# Reshaping a minibinder against a Bosea nuclease-like protein

The target was a nuclease-like protein from Bosea sp. 124, possibly a single domain of it.

Target sequence: MVERVVAHLPVLQENIALAPPFQIINGQSFSNAELSMRLAAISGPERDAVCVADNGDLWACGLAARATLSNLIQTTALNCDAVAGPRRHVEGSCRLPDKASLAARLVALGFARPAQPGHFEVELTEARRHRRGLWNGDWTVRAASPSFVAGQTLPSQASVP

Starting binder, 63 residues: MKKIFKKIEKLFKGFDDELGKSFLKSYKKIYENFKYPDEQFEKDFLEAAKYHVKLYKKYKRKR

The target's site included a strand bearing Leu58 and Trp59, a helix running through Leu63 to Asn71, and neighbouring loops. All structures and changes in binding were computed, not measured. Each mutant was compared with its parent sequence, the best design up to that point.

## 1. I30D/F45L

With I30D/F45L, predicted binding came out weaker than for the parent sequence, which was retained. Binder Ile30 had rested against target Ala60, Leu63 and Ala64, and binder Phe45 against that same leucine. The mutant could not be placed reliably, perhaps because aspartate brought a charge to a nonpolar patch.

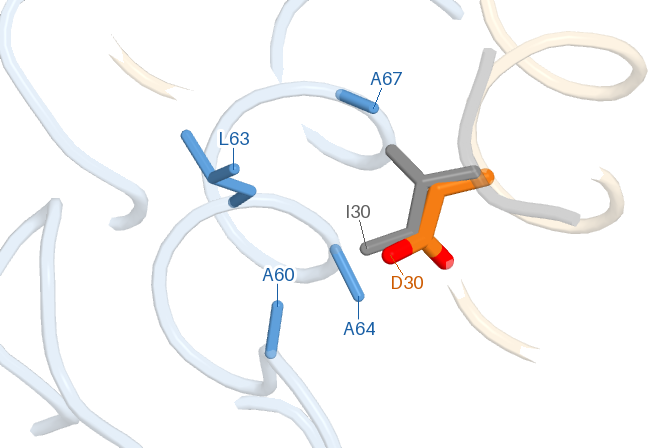
I30D beside target Ala60, Leu63, Ala64 and Ala67, with the old side chain gray, the new one orange and target residues blue. Dashes in these pictures mark polar contacts in a single prediction; a bond that most other predictions lack is treated as absent in the text.

## 2. S22F/F41Q

After S22F/F41Q, predicted affinity was lower, and both swaps were dropped. Binder Ser22 had hydrogen-bonded to the backbone of target Leu58, while binder Phe41 lay against target Arg66. Phenylalanine's side chain cannot make serine's bond, but without a dependable pose the cause remained uncertain.

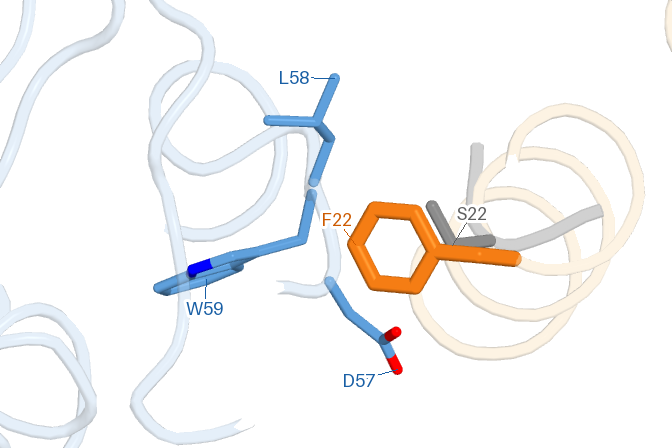
S22F, laid onto the parent's pose, beside target Asp57, Leu58 and Trp59.

## 3. F34V/K35N/F45V

After F34V/K35N/F45V, the binder was predicted to hold on far more tightly, and it became the parent sequence. In the binder's loop, Val34 kept target Ala67 but lost target Ser70, and Asn35 preserved a backbone hydrogen bond to target Asn71. Binder Val45 still met target Leu63, while binder Phe23 gained target Trp59 and Ala60. Smaller side chains may have let the binder settle better, though no swap was isolated.

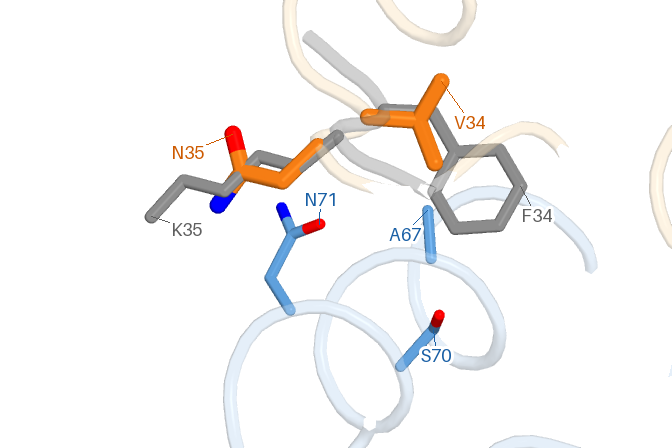
F34V/K35N beside target Ala67, Ser70 and Asn71.

## 4. S26A/Y59I

Next came S26A/Y59I, which greatly diminished predicted binding and was discarded. Binder Ser26 had touched target Trp59 and hydrogen-bonded to the backbone of target Ala60, whereas binder Tyr59 had no steady partner. No reliable pose emerged, but losing the serine hydroxyl seemed the likelier cause.

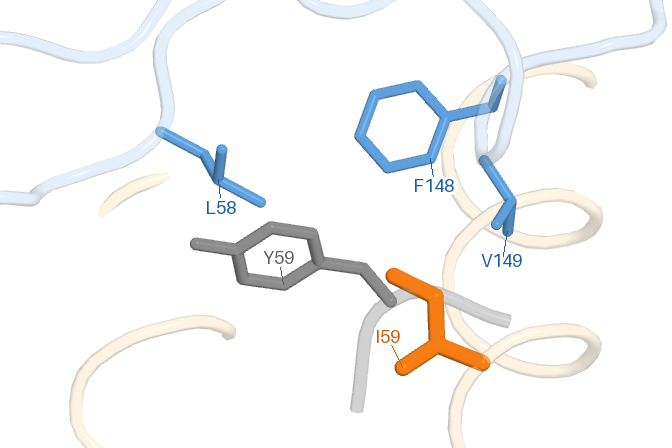
Y59I, laid onto the parent's pose, near target Leu58, Phe148 and Val149.

## 5. L19W/F23V/Y59V

Prediction placed L19W/F23V/Y59V far below the parent sequence, which stayed. Binder Phe23 had covered target Val50, Leu58, Trp59 and Ala60; valine reached only Leu58, probably being too short. Binder Trp19 merely grazed target Leu58, where leucine had packed against both it and target Asp57. Binder position 59 still lacked a steady contact.

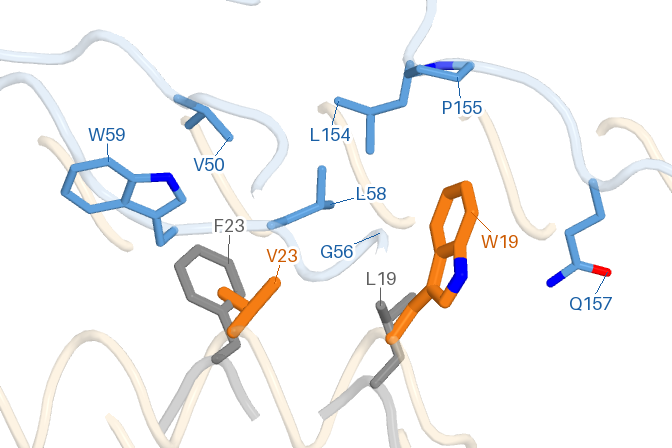
L19W/F23V with target residues including Val50, Leu58 and Trp59.

## 6. L19K/F23L

The binder with L19K/F23L was expected to bind more avidly and became the parent sequence. Binder Leu23 kept phenylalanine's partners and added a backbone-to-backbone hydrogen bond with target Leu58. Binder Lys19 bonded to the backbone of target Gly56, and binder Ser22 regained the bond to target Leu58 that it had lost in mutant 3. Together, the swaps may have seated the binder's second helix closer to the strand.

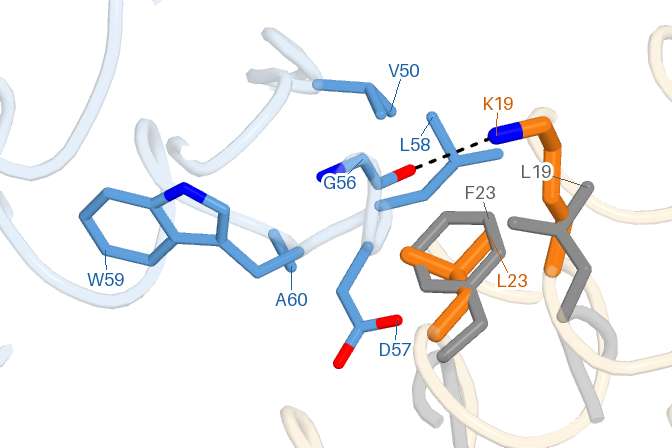
L19K/F23L with target residues including Val50, Gly56 and Leu58.

## 7. V45L/Y51L

With V45L/Y51L, modelled binding came out stronger, and both swaps were kept. On the binder's third helix, Leu45 still met target Leu63, while Leu51 retained tyrosine's contact with target Asp48 and added target Ala144. That extra nonpolar packing plausibly helped, though either swap could have contributed.

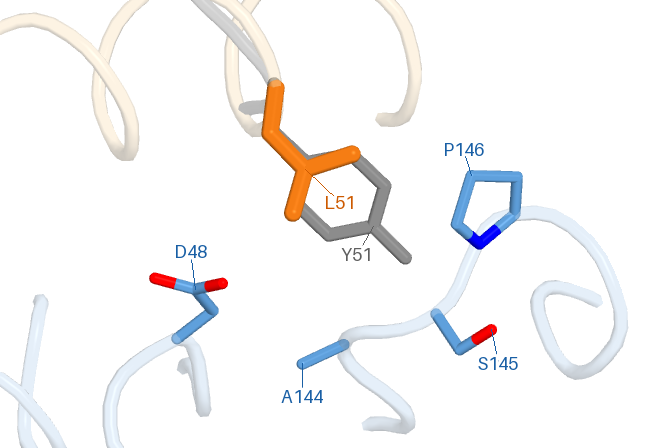
Y51L near target Asp48, Ala144, Ser145 and Pro146.

## 8. S22V/H52K

After S22V/H52K, computed affinity was far lower, so the parent sequence stood. Binder Ser22 and His52 had hydrogen-bonded to the target backbone at Leu58 and Asp48, respectively. The mutant had no trustworthy pose. Valine lacks a hydroxyl, and flexible lysine may have poorly replaced a ring that also rested on target Val50.

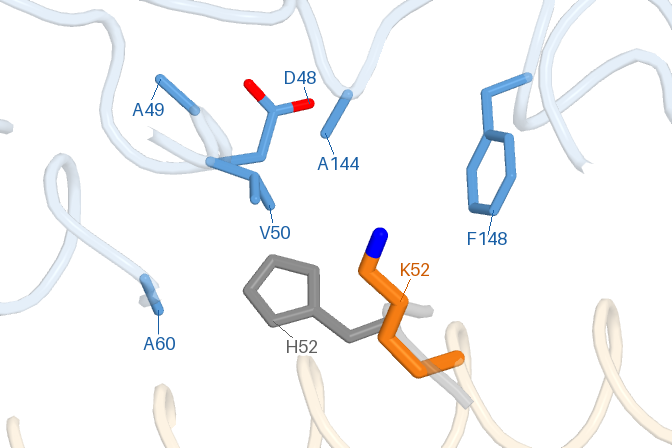
H52K with target residues including Asp48, Val50 and Phe148.

## 9. Y27W/L45Q

After Y27W/L45Q, the modelled binder held on far more loosely, and neither swap was kept. Binder Tyr27 had touched target Ala60 and Leu63, but tryptophan kept only Leu63. Binder Gln45 still met that leucine, although its polar amide probably suited it less well than a hydrocarbon side chain had.

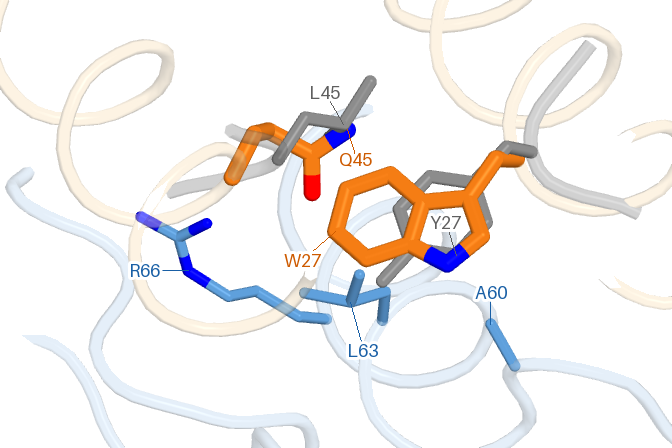
Y27W/L45Q beside target Ala60, Leu63 and Arg66.

## 10. L23F/Y36I

Here L23F/Y36I was examined; it sharply diminished predicted binding and was dropped. Binder Phe23 lost leucine's contact with target Ala60 and its backbone bond to target Leu58. Binder Tyr36 had packed against target Gln74 and Thr75, which isoleucine only brushed, and the pose shifted. Since phenylalanine had fitted earlier parents, its bulk alone seemed an incomplete explanation.

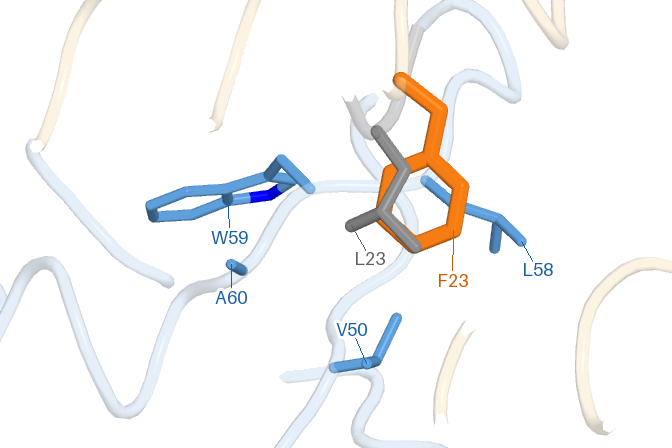
L23F beside target Val50, Leu58, Trp59 and Ala60.

## 11. S26L/Y27I/Y36R

The calculation put S26L/Y27I/Y36R far below the parent sequence, which was retained. The swaps removed the binder hydroxyl bonded to target Ala60, the ring against target Ala60 and Leu63, and the ring against target Gln74 and Thr75. Any of these losses might have mattered, and the mutant's placement was unresolved.

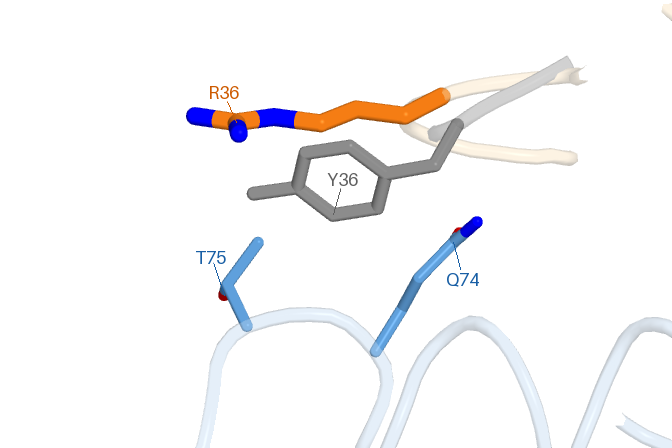
Y36R beside target Gln74 and Thr75.

## 12. Y27I/E47Y

The binder with Y27I/E47Y was expected to bind far less avidly and was set aside. Binder Ile27 scarcely reached target Ala60 and Leu63, where tyrosine had packed. At binder position 47, a salt bridge with target Arg47 gave way to simple packing. Shorter reach and lost charge pairing could both have contributed.

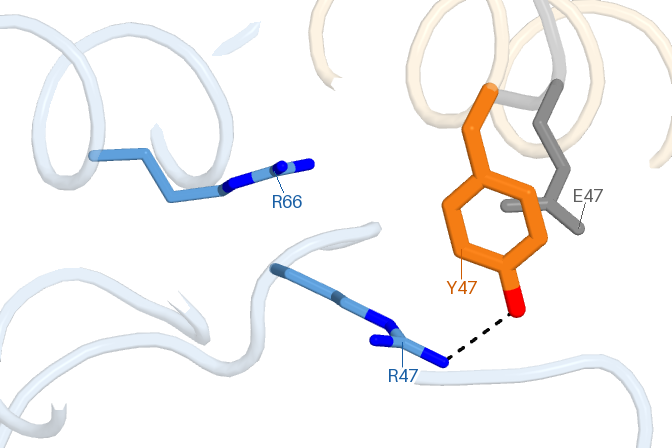
E47Y near target Arg47 and Arg66.

## 13. I30G/Y36S

With I30G/Y36S, predicted binding came out far weaker, and the parent sequence stayed. No convincing pose was found. Both swaps removed binder bulk, from beside target Ala60, Leu63 and Ala64 and from beside target Gln74 and Thr75. Glycine may also have destabilized the second helix.

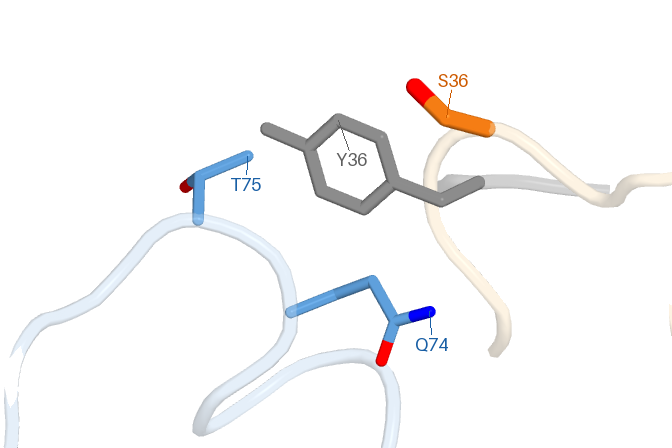
Y36S, laid onto the parent's pose, beside target Gln74 and Thr75.

## 14. K19F/S26P/V34Y

After K19F/S26P/V34Y, predicted affinity was much lower, and the swaps were discarded. Binder Phe19 lost lysine's contacts with target Gly56 and Leu58. Binder Pro26 kept target Trp59 but lost the bond to target Ala60. Although binder Tyr34 added target Ser70, the pose moved, possibly because proline distorted the helix.

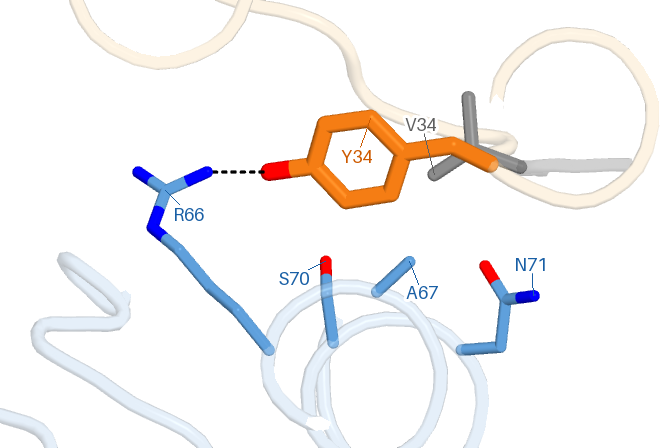
V34Y beside target Arg66, Ala67, Ser70 and Asn71.

## 15. Y36H/Q40D

Next came Y36H/Q40D, which enhanced predicted binding and became the parent sequence. Binder His36 still packed against target Gln74 and Thr75, without tyrosine's hydrogen bond to the latter. Binder Asp40, like glutamine, only skimmed target Gln23 and Arg66, though its charge may have favored the arginine. Elsewhere, binder Asp44 and Lys58 gained packing against target Arg66 and Pro146, respectively. The contacts at the swapped positions did not explain the gain.

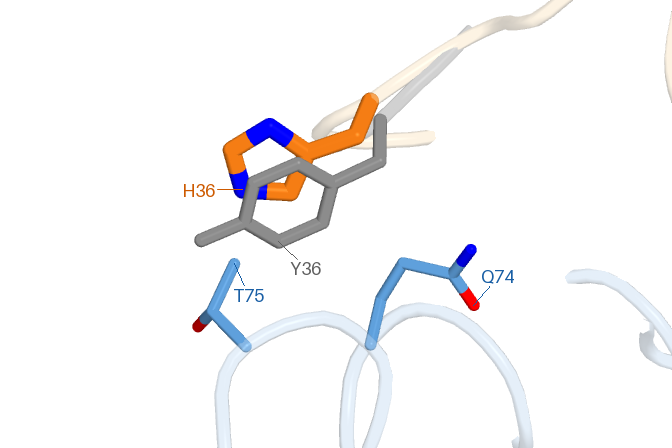
Y36H beside target Gln74 and Thr75.

## 16. F15I/V34F/N35K

After F15I/V34F/N35K, the binder was predicted to hold on much more loosely, and the parent sequence remained. Binder Ile15 lost phenylalanine's contact with target Phe148, and binder Lys35 lost asparagine's side-chain bond to target Asn71. Binder Phe34 packed against target Ala67, which valine by then only grazed. Binder Leu55 also left target Ser145, Pro146 and Phe148, suggesting that this edge had loosened.

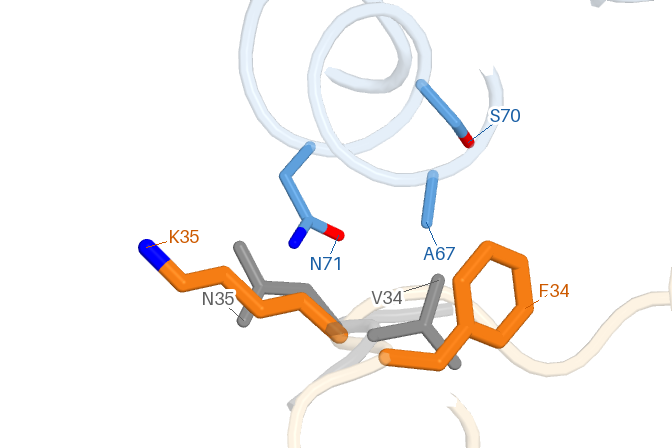
V34F/N35K beside target Ala67, Ser70 and Asn71.

## 17. N33D/K62S

Prediction placed N33D/K62S about level with the parent sequence, which was kept. Binder position 33 bonded to target Asn71 through its backbone before and after, so its side chain probably mattered little. Binder position 62 had no steady contact in either form.

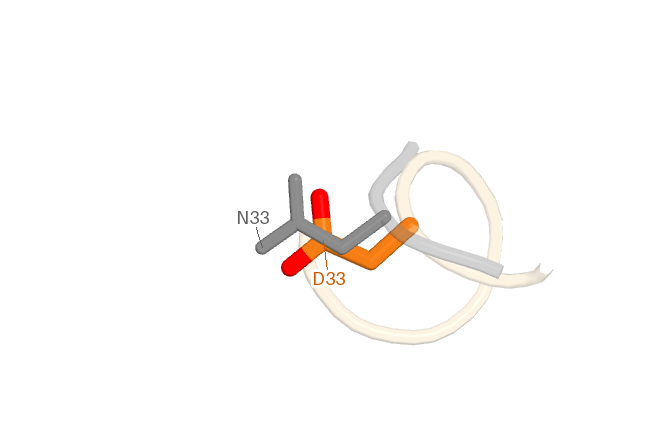
N33D, with no target residue near enough to be drawn.

## The best design and what the target wants

The best design was mutant 15, predicted to bind far better than the start, with a confidently modelled interface. It carried L19K/F23L/F34V/K35N/Y36H/Q40D/F45L/Y51L.

Final sequence: MKKIFKKIEKLFKGFDDEKGKSLLKSYKKIYENVNHPDEDFEKDLLEAAKLHVKLYKKYKRKR

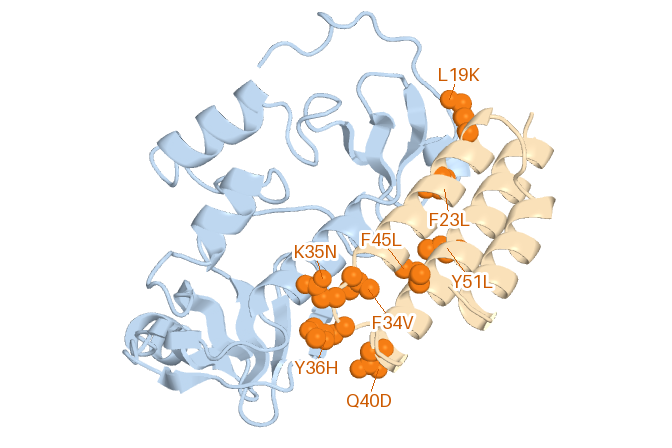
The final complex, with the target pale blue, the binder pale orange and side chains that differ from the start as orange spheres.

Because swaps always came in groups, preferences at single positions remained inferences. On the binder's second helix, the predictions favored Ser22 and Ser26 for hydrogen bonds to the target backbone, Lys19 with Leu23 against target Leu58, and Tyr27 and Ile30 over the nonpolar patch at target Ala60 and Leu63.

In the binder's loops, they favored Phe15 against target Phe148, small Val34, Asn35 against target Asn71, and a ring at position 36. On its third helix, they favored Leu45 and Leu51 for packing, His52 bonded to the backbone of target Asp48, and an acidic residue at position 44, never itself varied, paired with target Arg47 and Arg66.

The predictions argued against polar or charged replacements facing target Leu63, valine at binder position 23, replacing binder Tyr27 or either interface serine, and glycine or proline within the second helix.